# An antibody interface with a putative Se/S carrier protein

The target was a bacterial protein annotated as containing a putative Se/S carrier protein-like domain, and the sequence may cover just one domain.

Target sequence: MAQGVILFPSIHFALRAEKLVKQKGILHKLIPVPRHLSSDCGVCLRVPWEKKEEVLGILGQGSVKVDGAHPLPDKS

Starting antibody Fv: VH: EVQLVQSGAEVKKPGSSVKVSCKASGGTIKNSNISWVRQAPGQGLEWMGGIITLLGTTNYAQKFQGRVTITADESTSTAYMELSSLRSEDTAVYYCARQGSDETGKISWGQGTLVTVSS VL: NFMLTQPHSVSESPGKTVTISCTRSSGSIGSNNVYWYQQRPGSAPTTVIYRNNNRPSGVPDRFSGSIDSSSNSASLTISGLKTEDEADYYCQSSDSSARHWVFGGGTKLTVL

Predicted structure:
Amino acid sequence: MAQGVILFPSIHFALRAEKLVKQKGILHKLIPVPRHLSSDCGVCLRVPWEKKEEVLGILGQGSVKVDGAHPLPDKS
Amino acid sequence: EVQLVQSGAEVKKPGSSVKVSCKASGGTIKNSNISWVRQAPGQGLEWMGGIITLLGTTNYAQKFQGRVTITADESTSTAYMELSSLRSEDTAVYYCARQGSDETGKISWGQGTLVTVSS
Amino acid sequence: NFMLTQPHSVSESPGKTVTISCTRSSGSIGSNNVYWYQQRPGSAPTTVIYRNNNRPSGVPDRFSGSIDSSSNSASLTISGLKTEDEADYYCQSSDSSARHWVFGGGTKLTVL
């Protein structure tokens, strides 16, 4: 399953994002920001990439600030 | 507003270790990024390492790898930095810096802890 | 890995404007956000600019931050200088690949 990450300007927004995504039953995990990406807070939300637009919609409705969304490289 | 209160000044002998504490007053260190930064007399700021408390992930500057250990105790809202095999050049003021869970993600600093390493 | 270079010292008269530069040695200054800290003698640092150009609550609007991609540098500008602005100023950014902080060498501001 292809994965991607949502980046945030602070841990505050990362935690709010996790809560909202959890409430919608979307598979997710808070992970360290991948080394090829830049983030001040060091924490990002990993989600299935096919769910990216749904997640961004949920976060937008919740007024969660987002710094970007990026696909993760396929390991295999 | 969360204040960072550090432990008091210490005088240490070469070869010993020091453990400096940094307590978050008026809040928690859960969901925080805690960095440790030192400043030798008359010198600039030098990053030593940090911990992402939410994930338990630590990162250390290469210069200190193997001598520094950074931990956090959520039950006491306290972060720790332990530096081993002390040398005279480790004499410095040690600061903790916290990026908390407020929406700005701005960085707050502790008052500093003077560690003097002398024979 | 990269370095951040600041002038060792700057000075200017009260009421005037000073700019402190912070030049990144490799990679783009825009790749990571820049923070600015003020440290008065005998005191802990305090944050005066976060994320390139934002002021924390309580920091006067005469403090501003900027990024210049052409010179690969960040700048802290202090207008309307007051004697209380006399301090050391540090820029800081992150090296995302190393997950390290990088500090500039610091700039001593004297207000004459």

The site comprised the target's Pro9 and Ser10, a helix bearing Ile11, His12, Phe13 and Leu15, a mostly looped stretch from Leu30 to Val43, and Asp67. Antibody residues are marked heavy or light and numbered sequentially along each chain; unmarked residues are the target's. All structures and outcomes were computed, not measured.

## The heavy-chain loops and the Arg35 region

Step 1 put histidine in place of heavy Leu55, which lay against Leu30, Ile31, Pro32 and Val43, and glutamate in place of heavy Asp102, which grazed Ser10 and His12. The pair was predicted to lower affinity relative to the start. Histidine hydrogen-bonded to the Leu30 backbone but left Val43, while glutamate only grazed His12. A polar ring may have suited the hydrophobic patch poorly.

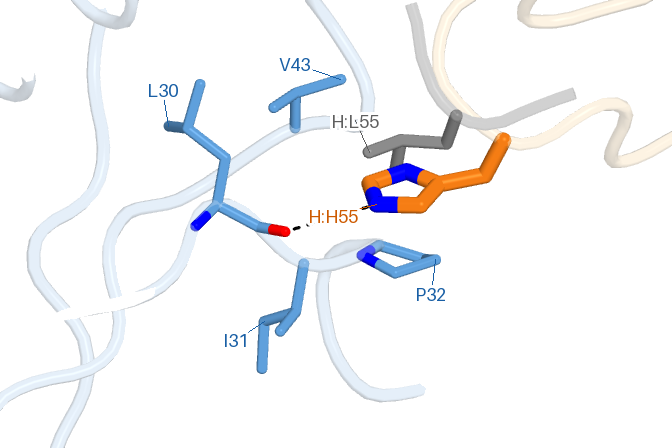
Histidine in place of heavy Leu55, with the old side chain gray, the new orange, and target Leu30, Ile31, Pro32 and Val43 blue. These views use one predicted model apiece and draw its polar contacts as dashes; some don't hold up in repeat predictions, and the text doesn't count them.

Step 2 put alanine in place of heavy Ser101 and glycine in place of light Ser97, whose backbones bonded to His12 and Arg35 respectively. It also put serine in place of light Asn32 and asparagine in place of light Ser96, both loosely near Ser38. The modelled interface was likely better than the starting one, and all four were kept. Glycine made backbone-to-backbone hydrogen bonds with Arg35 and Leu37, and asparagine bonded to Arg35. Glycine's flexibility may have helped the backbones meet, though no substitution was isolated.

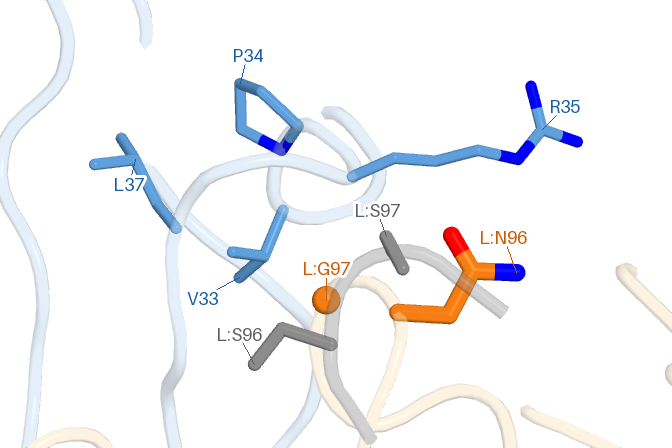
Glycine and asparagine in place of light Ser97 and Ser96, near target Arg35 and Leu37.

Step 3 put proline in place of heavy Glu103, which touched Ser10, His12 and Phe13, and lysine in place of light Arg99, which touched Val33 and Arg35. Compared with the best design so far, this was predicted to reduce affinity. Proline preserved its predecessor's contacts; lysine held the Val33 backbone but stopped leaning on Arg35, a possible cost.

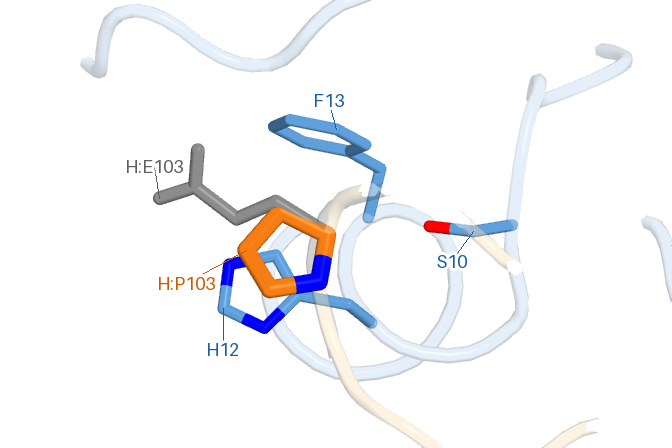
Proline in place of heavy Glu103, near target Ser10, His12 and Phe13.

## Around Asp40 and the helix

Step 4 put arginine in place of heavy Gln99, which skimmed Ile11, Asp40 and Cys41, and glutamate in place of light Asn54, which had no lasting contact. The variant gained predicted affinity, and both were carried forward. Arginine lay against Asp40 and bonded to its backbone, while glutamate stayed clear of the target. A long, positive side chain plausibly suited this acidic spot.

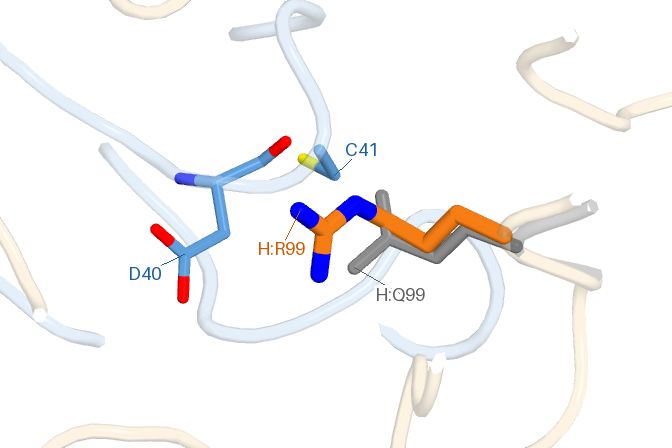
Arginine in place of heavy Gln99, near target Asp40 and Cys41.

Step 5 put histidine in place of both heavy Asp102 and light Ser32, each marginally in contact, valine in place of light Asn33, an Asp40 partner, and threonine in place of light Gly97, which bonded to Arg35 and Leu37. The modelled complex appeared less stable than the best design so far. Both histidines added contacts, but threonine lost glycine's backbone bonds, and valine could bond to Asp40 only through its own backbone. Those losses probably outweighed the gains.

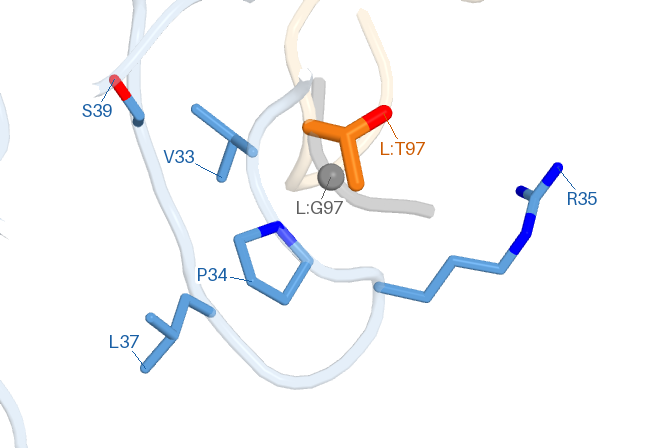
Threonine in place of light Gly97, near target Arg35 and Leu37.

Step 6 put tryptophan in place of heavy Glu103, which rested on His12 and Phe13, and asparagine in place of light Ser32, which brushed Ser38. The prediction classed this variant as affinity-lowering. Tryptophan found no new partners, and asparagine bonded to Ser38. Light Gly97 lost its Arg35 bond, which may have mattered more.

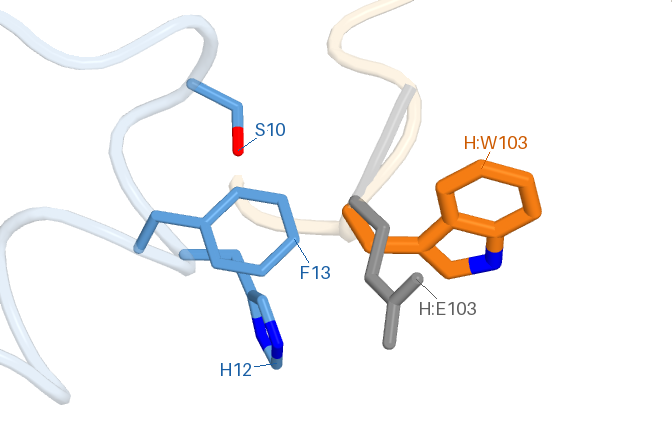
Tryptophan in place of heavy Glu103, near target His12 and Phe13.

## The light-chain loops and their heavy-chain neighbours

Step 7 put threonine in place of both heavy Ile52, which covered Gly42, and light Tyr35, which bonded to Asp40. Phenylalanine went in place of light Asn96, beside Arg35, and lysine in place of light Arg99, bonded to Val33. The computed interface was likely far worse than the best design so far. Only phenylalanine held its contact, suggesting that the other three could not reach the old partners.

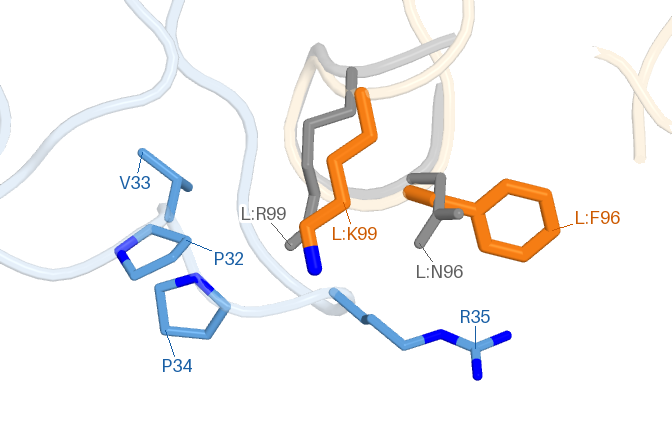
Lysine and phenylalanine in place of light Arg99 and Asn96, near target Val33 and Arg35.

Step 8 put histidine in place of light Ser32, at the edge of Ser38, and tryptophan in place of light Gly97, the backbone partner of Arg35 and Leu37. This was predicted to reduce affinity. Histidine bonded to Ser38 and tryptophan leaned on Arg35, but the backbone bonds vanished. As with threonine, a side chain here seemed to obstruct close approach.

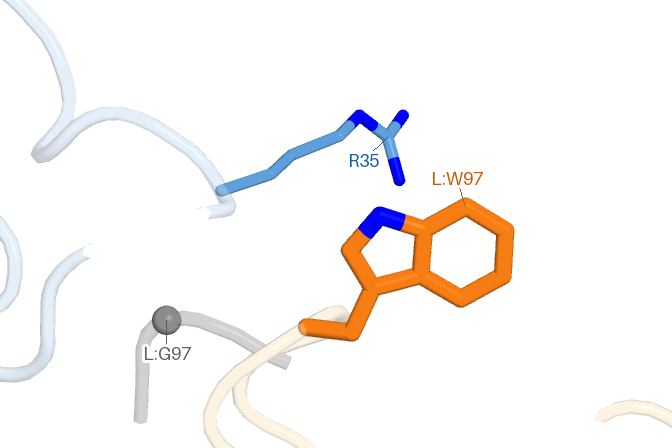
Tryptophan in place of light Gly97, near target Arg35.

Step 9 put tyrosine in place of light Asp95, which had no lasting contact, and glycine in place of light Ala98, which touched Ser39. The variant gained predicted affinity and became the best design so far. Tyrosine stayed off the target and glycine only grazed Leu37 and Ser39, so direct contacts did not explain the gain. Light Arg99 no longer sat close to Arg35, perhaps easing repulsion.

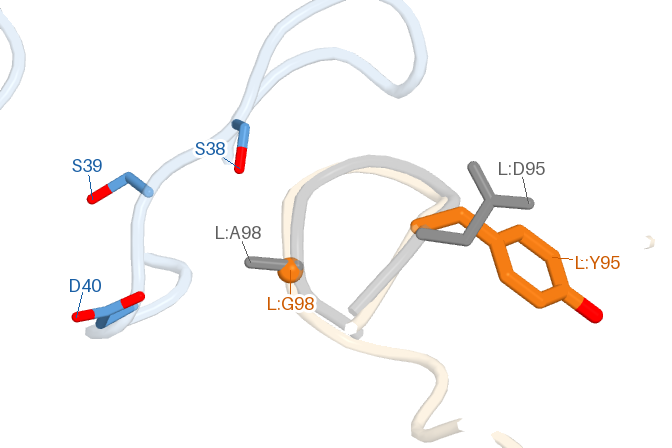
Glycine and tyrosine in place of light Ala98 and Asp95, with target Ser38, Ser39 and Asp40.

Step 10 put valine in place of heavy Gly100, which was out of contact, and leucine in place of heavy Glu103, bonded to Ser10. Asparagine went in place of light Tyr35, bonded to Asp40, and glutamate in place of light Asn96, against Arg35. The modelled complex appeared far less stable. Salt bridges formed from the new glutamate to Arg35 and from heavy Arg99 to Asp40, but apparently could not repay the loss of those two hydrogen bonds and tyrosine's packing.

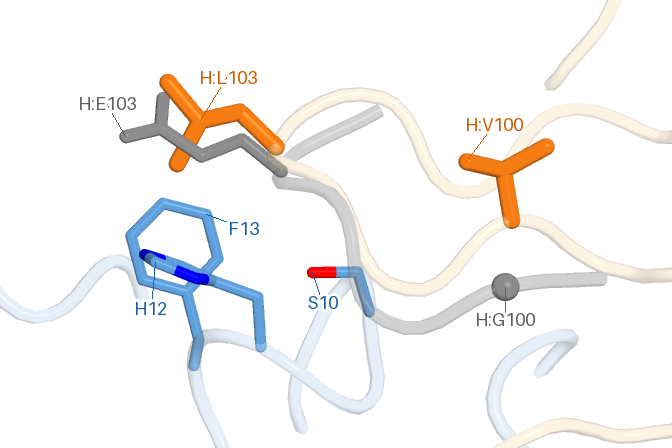
Leucine and valine in place of heavy Glu103 and Gly100, with target Ser10, His12 and Phe13.

## The hydrophobic patch and the Arg35–Asp40 loop

Step 11 put arginine in place of heavy Ser32, which grazed Ile11, and phenylalanine in place of heavy Leu55, which covered Ile31, Pro32 and Val43. The pair was computed to be affinity-lowering. Arginine found no partner; phenylalanine additionally reached Leu30, but heavy Leu54 left Leu15. The bulkier ring may have displaced its neighbour.

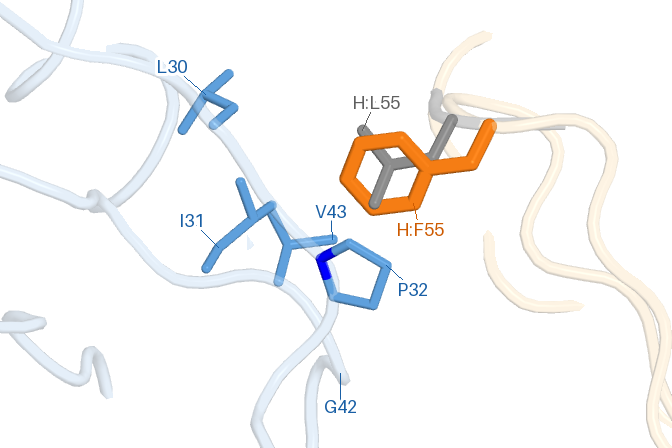
Phenylalanine in place of heavy Leu55, near target Leu30, Ile31, Pro32 and Val43.

Step 12 put glutamate in place of heavy Arg99 and glycine in place of light Arg99, which bonded to Asp40 and Val33 respectively. Aspartate went in place of heavy Ala101, skimming the helix, and tyrosine in place of light Ser32, skimming Ser38. The predicted interface was likely much worse than the best design so far. Aspartate bonded to His12 and tyrosine to Leu37, but both arginine bonds disappeared. Glutamate, now against Ile11, was probably repelled by Asp40.

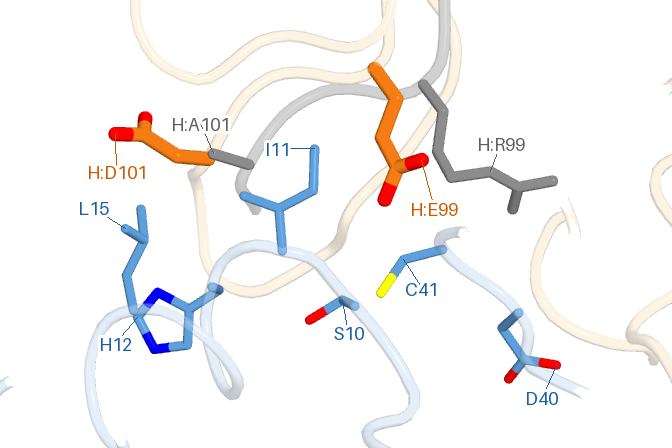
Glutamate and aspartate in place of heavy Arg99 and Ala101, near target Ile11, His12 and Asp40.

Step 13 put leucine in place of both heavy Arg99, bonded to Asp40, and light Gly98, which grazed Leu37 and Ser39. Methionine went in place of heavy Glu103, on the helix, and proline in place of heavy Gly105, near Ser10. Affinity was predicted to fall sharply. Methionine preserved the helix contacts, and proline and the light-chain leucine pressed against Asp40, but arginine's bond was gone. Surrounding a carboxylate with nonpolar groups was probably costly.

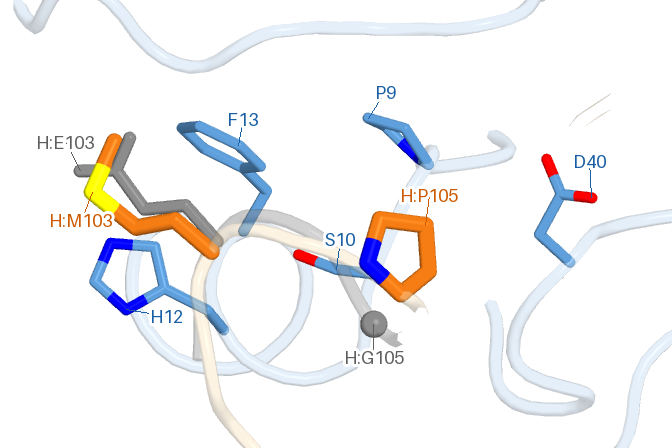
Methionine and proline in place of heavy Glu103 and Gly105, near target His12, Phe13 and Asp40.

Step 14 put histidine in place of light Tyr35, bonded to Asp40, and leucine in place of light Arg51, salt-bridged to Asp40 and Asp67. Tryptophan went in place of light Asn96 and tyrosine in place of light Gly97, both Arg35 partners. The variant lost a great deal of predicted affinity. No reliable binding arrangement emerged, so its contacts could not be read; removing two Asp40 partners was a plausible cause.

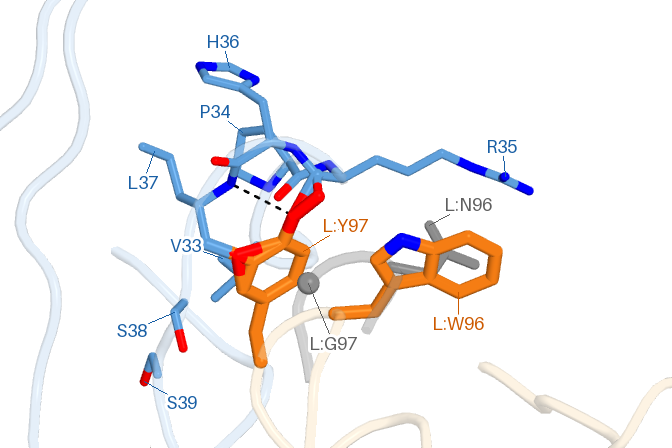
Tyrosine and tryptophan in place of light Gly97 and Asn96, with target Val33 through Ser39.

Step 15 put isoleucine in place of heavy Asn31, on Leu15, and valine in place of heavy Ile52, on Gly42. Tyrosine went in place of light Asn96, against Arg35, and lysine in place of light Gly98, near Leu37 and Ser39. The modelled complex appeared much less stable. Isoleucine retained Leu15, but valine lost Gly42, tyrosine shifted to His36, Leu37 and Ser38, and lysine grazed Arg35. Lost packing and like charges may both have contributed.

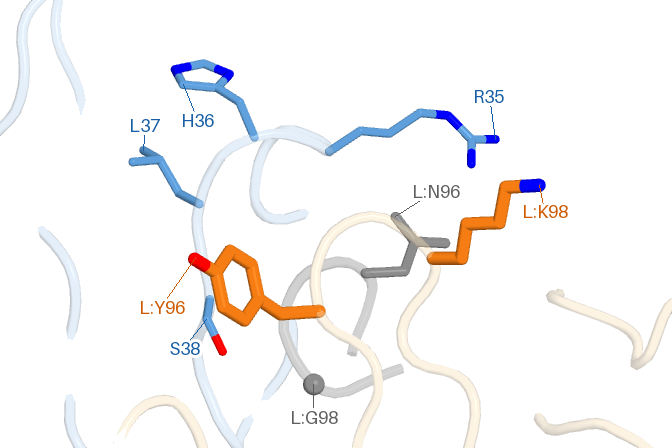
Tyrosine and lysine in place of light Asn96 and Gly98, near target Arg35 through Ser38.

Step 16 put isoleucine in place of heavy Leu54 and methionine in place of heavy Leu55, both touching Val43. Histidine went in place of light Ser32, near Ser38, and serine in place of light Asn96, against Arg35. The prediction marked this variant as affinity-lowering. Methionine preserved its predecessor's contacts and histidine bonded to Ser38, but isoleucine lost Val43 and serine scarcely reached Arg35, suggesting a looser fit.

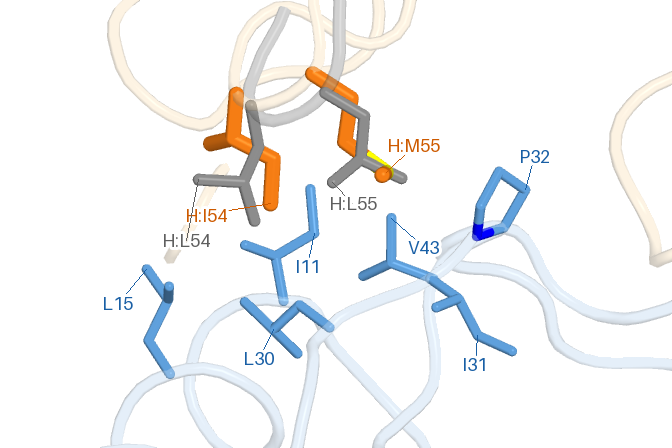
Methionine and isoleucine in place of heavy Leu55 and Leu54, near target Leu15, Pro32 and Val43.

## The whole interface

The overall best design came from step 9 and was predicted to bind far better than the start. It carried heavy Arg99 and Ala101, with light Ser32, Glu54, Tyr95, Asn96, Gly97 and Gly98.

Final sequence: VH: EVQLVQSGAEVKKPGSSVKVSCKASGGTIKNSNISWVRQAPGQGLEWMGGIITLLGTTNYAQKFQGRVTITADESTSTAYMELSSLRSEDTAVYYCARRGADETGKISWGQGTLVTVSS VL: NFMLTQPHSVSESPGKTVTISCTRSSGSIGSSNVYWYQQRPGSAPTTVIYRNNERPSGVPDRFSGSIDSSSNSASLTISGLKTEDEADYYCQSSYNGGRHWVFGGGTKLTVL

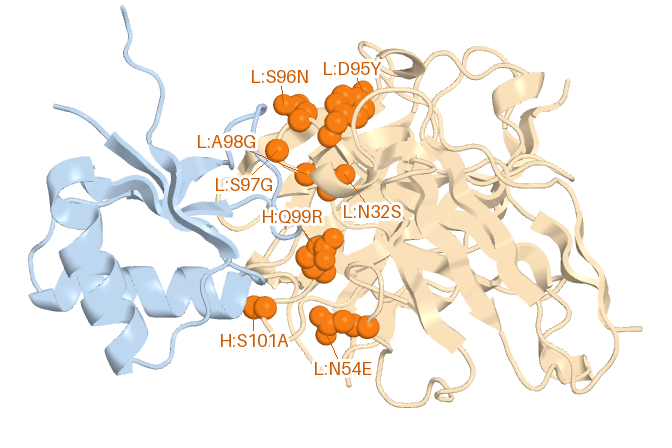
The final complex, with the target pale blue, the binder pale orange and changed side chains as orange spheres.

The predictions favored polar and positive partners around the target's Asp40: heavy Arg99 and light Asn33, Tyr35 and Arg51. They favored aliphatic side chains, heavy Ile52, Leu54 and Leu55, over the patch formed by Leu15, Ile31, Pro32, Gly42 and Val43, and retained heavy Glu103 against the helix. Along the Arg35 loop, they preferred light Asn96, flexible light Gly97 and Gly98, and light Arg99 reaching the Val33 backbone.

They disfavored stripping Asp40 of its polar partners, shortening heavy Ile52, placing rings at heavy position 55, and adding bulk at light positions 97 and 98. Because substitutions always came in groups, each preference remained an inference, but new contacts repeatedly failed to compensate for losing established ones.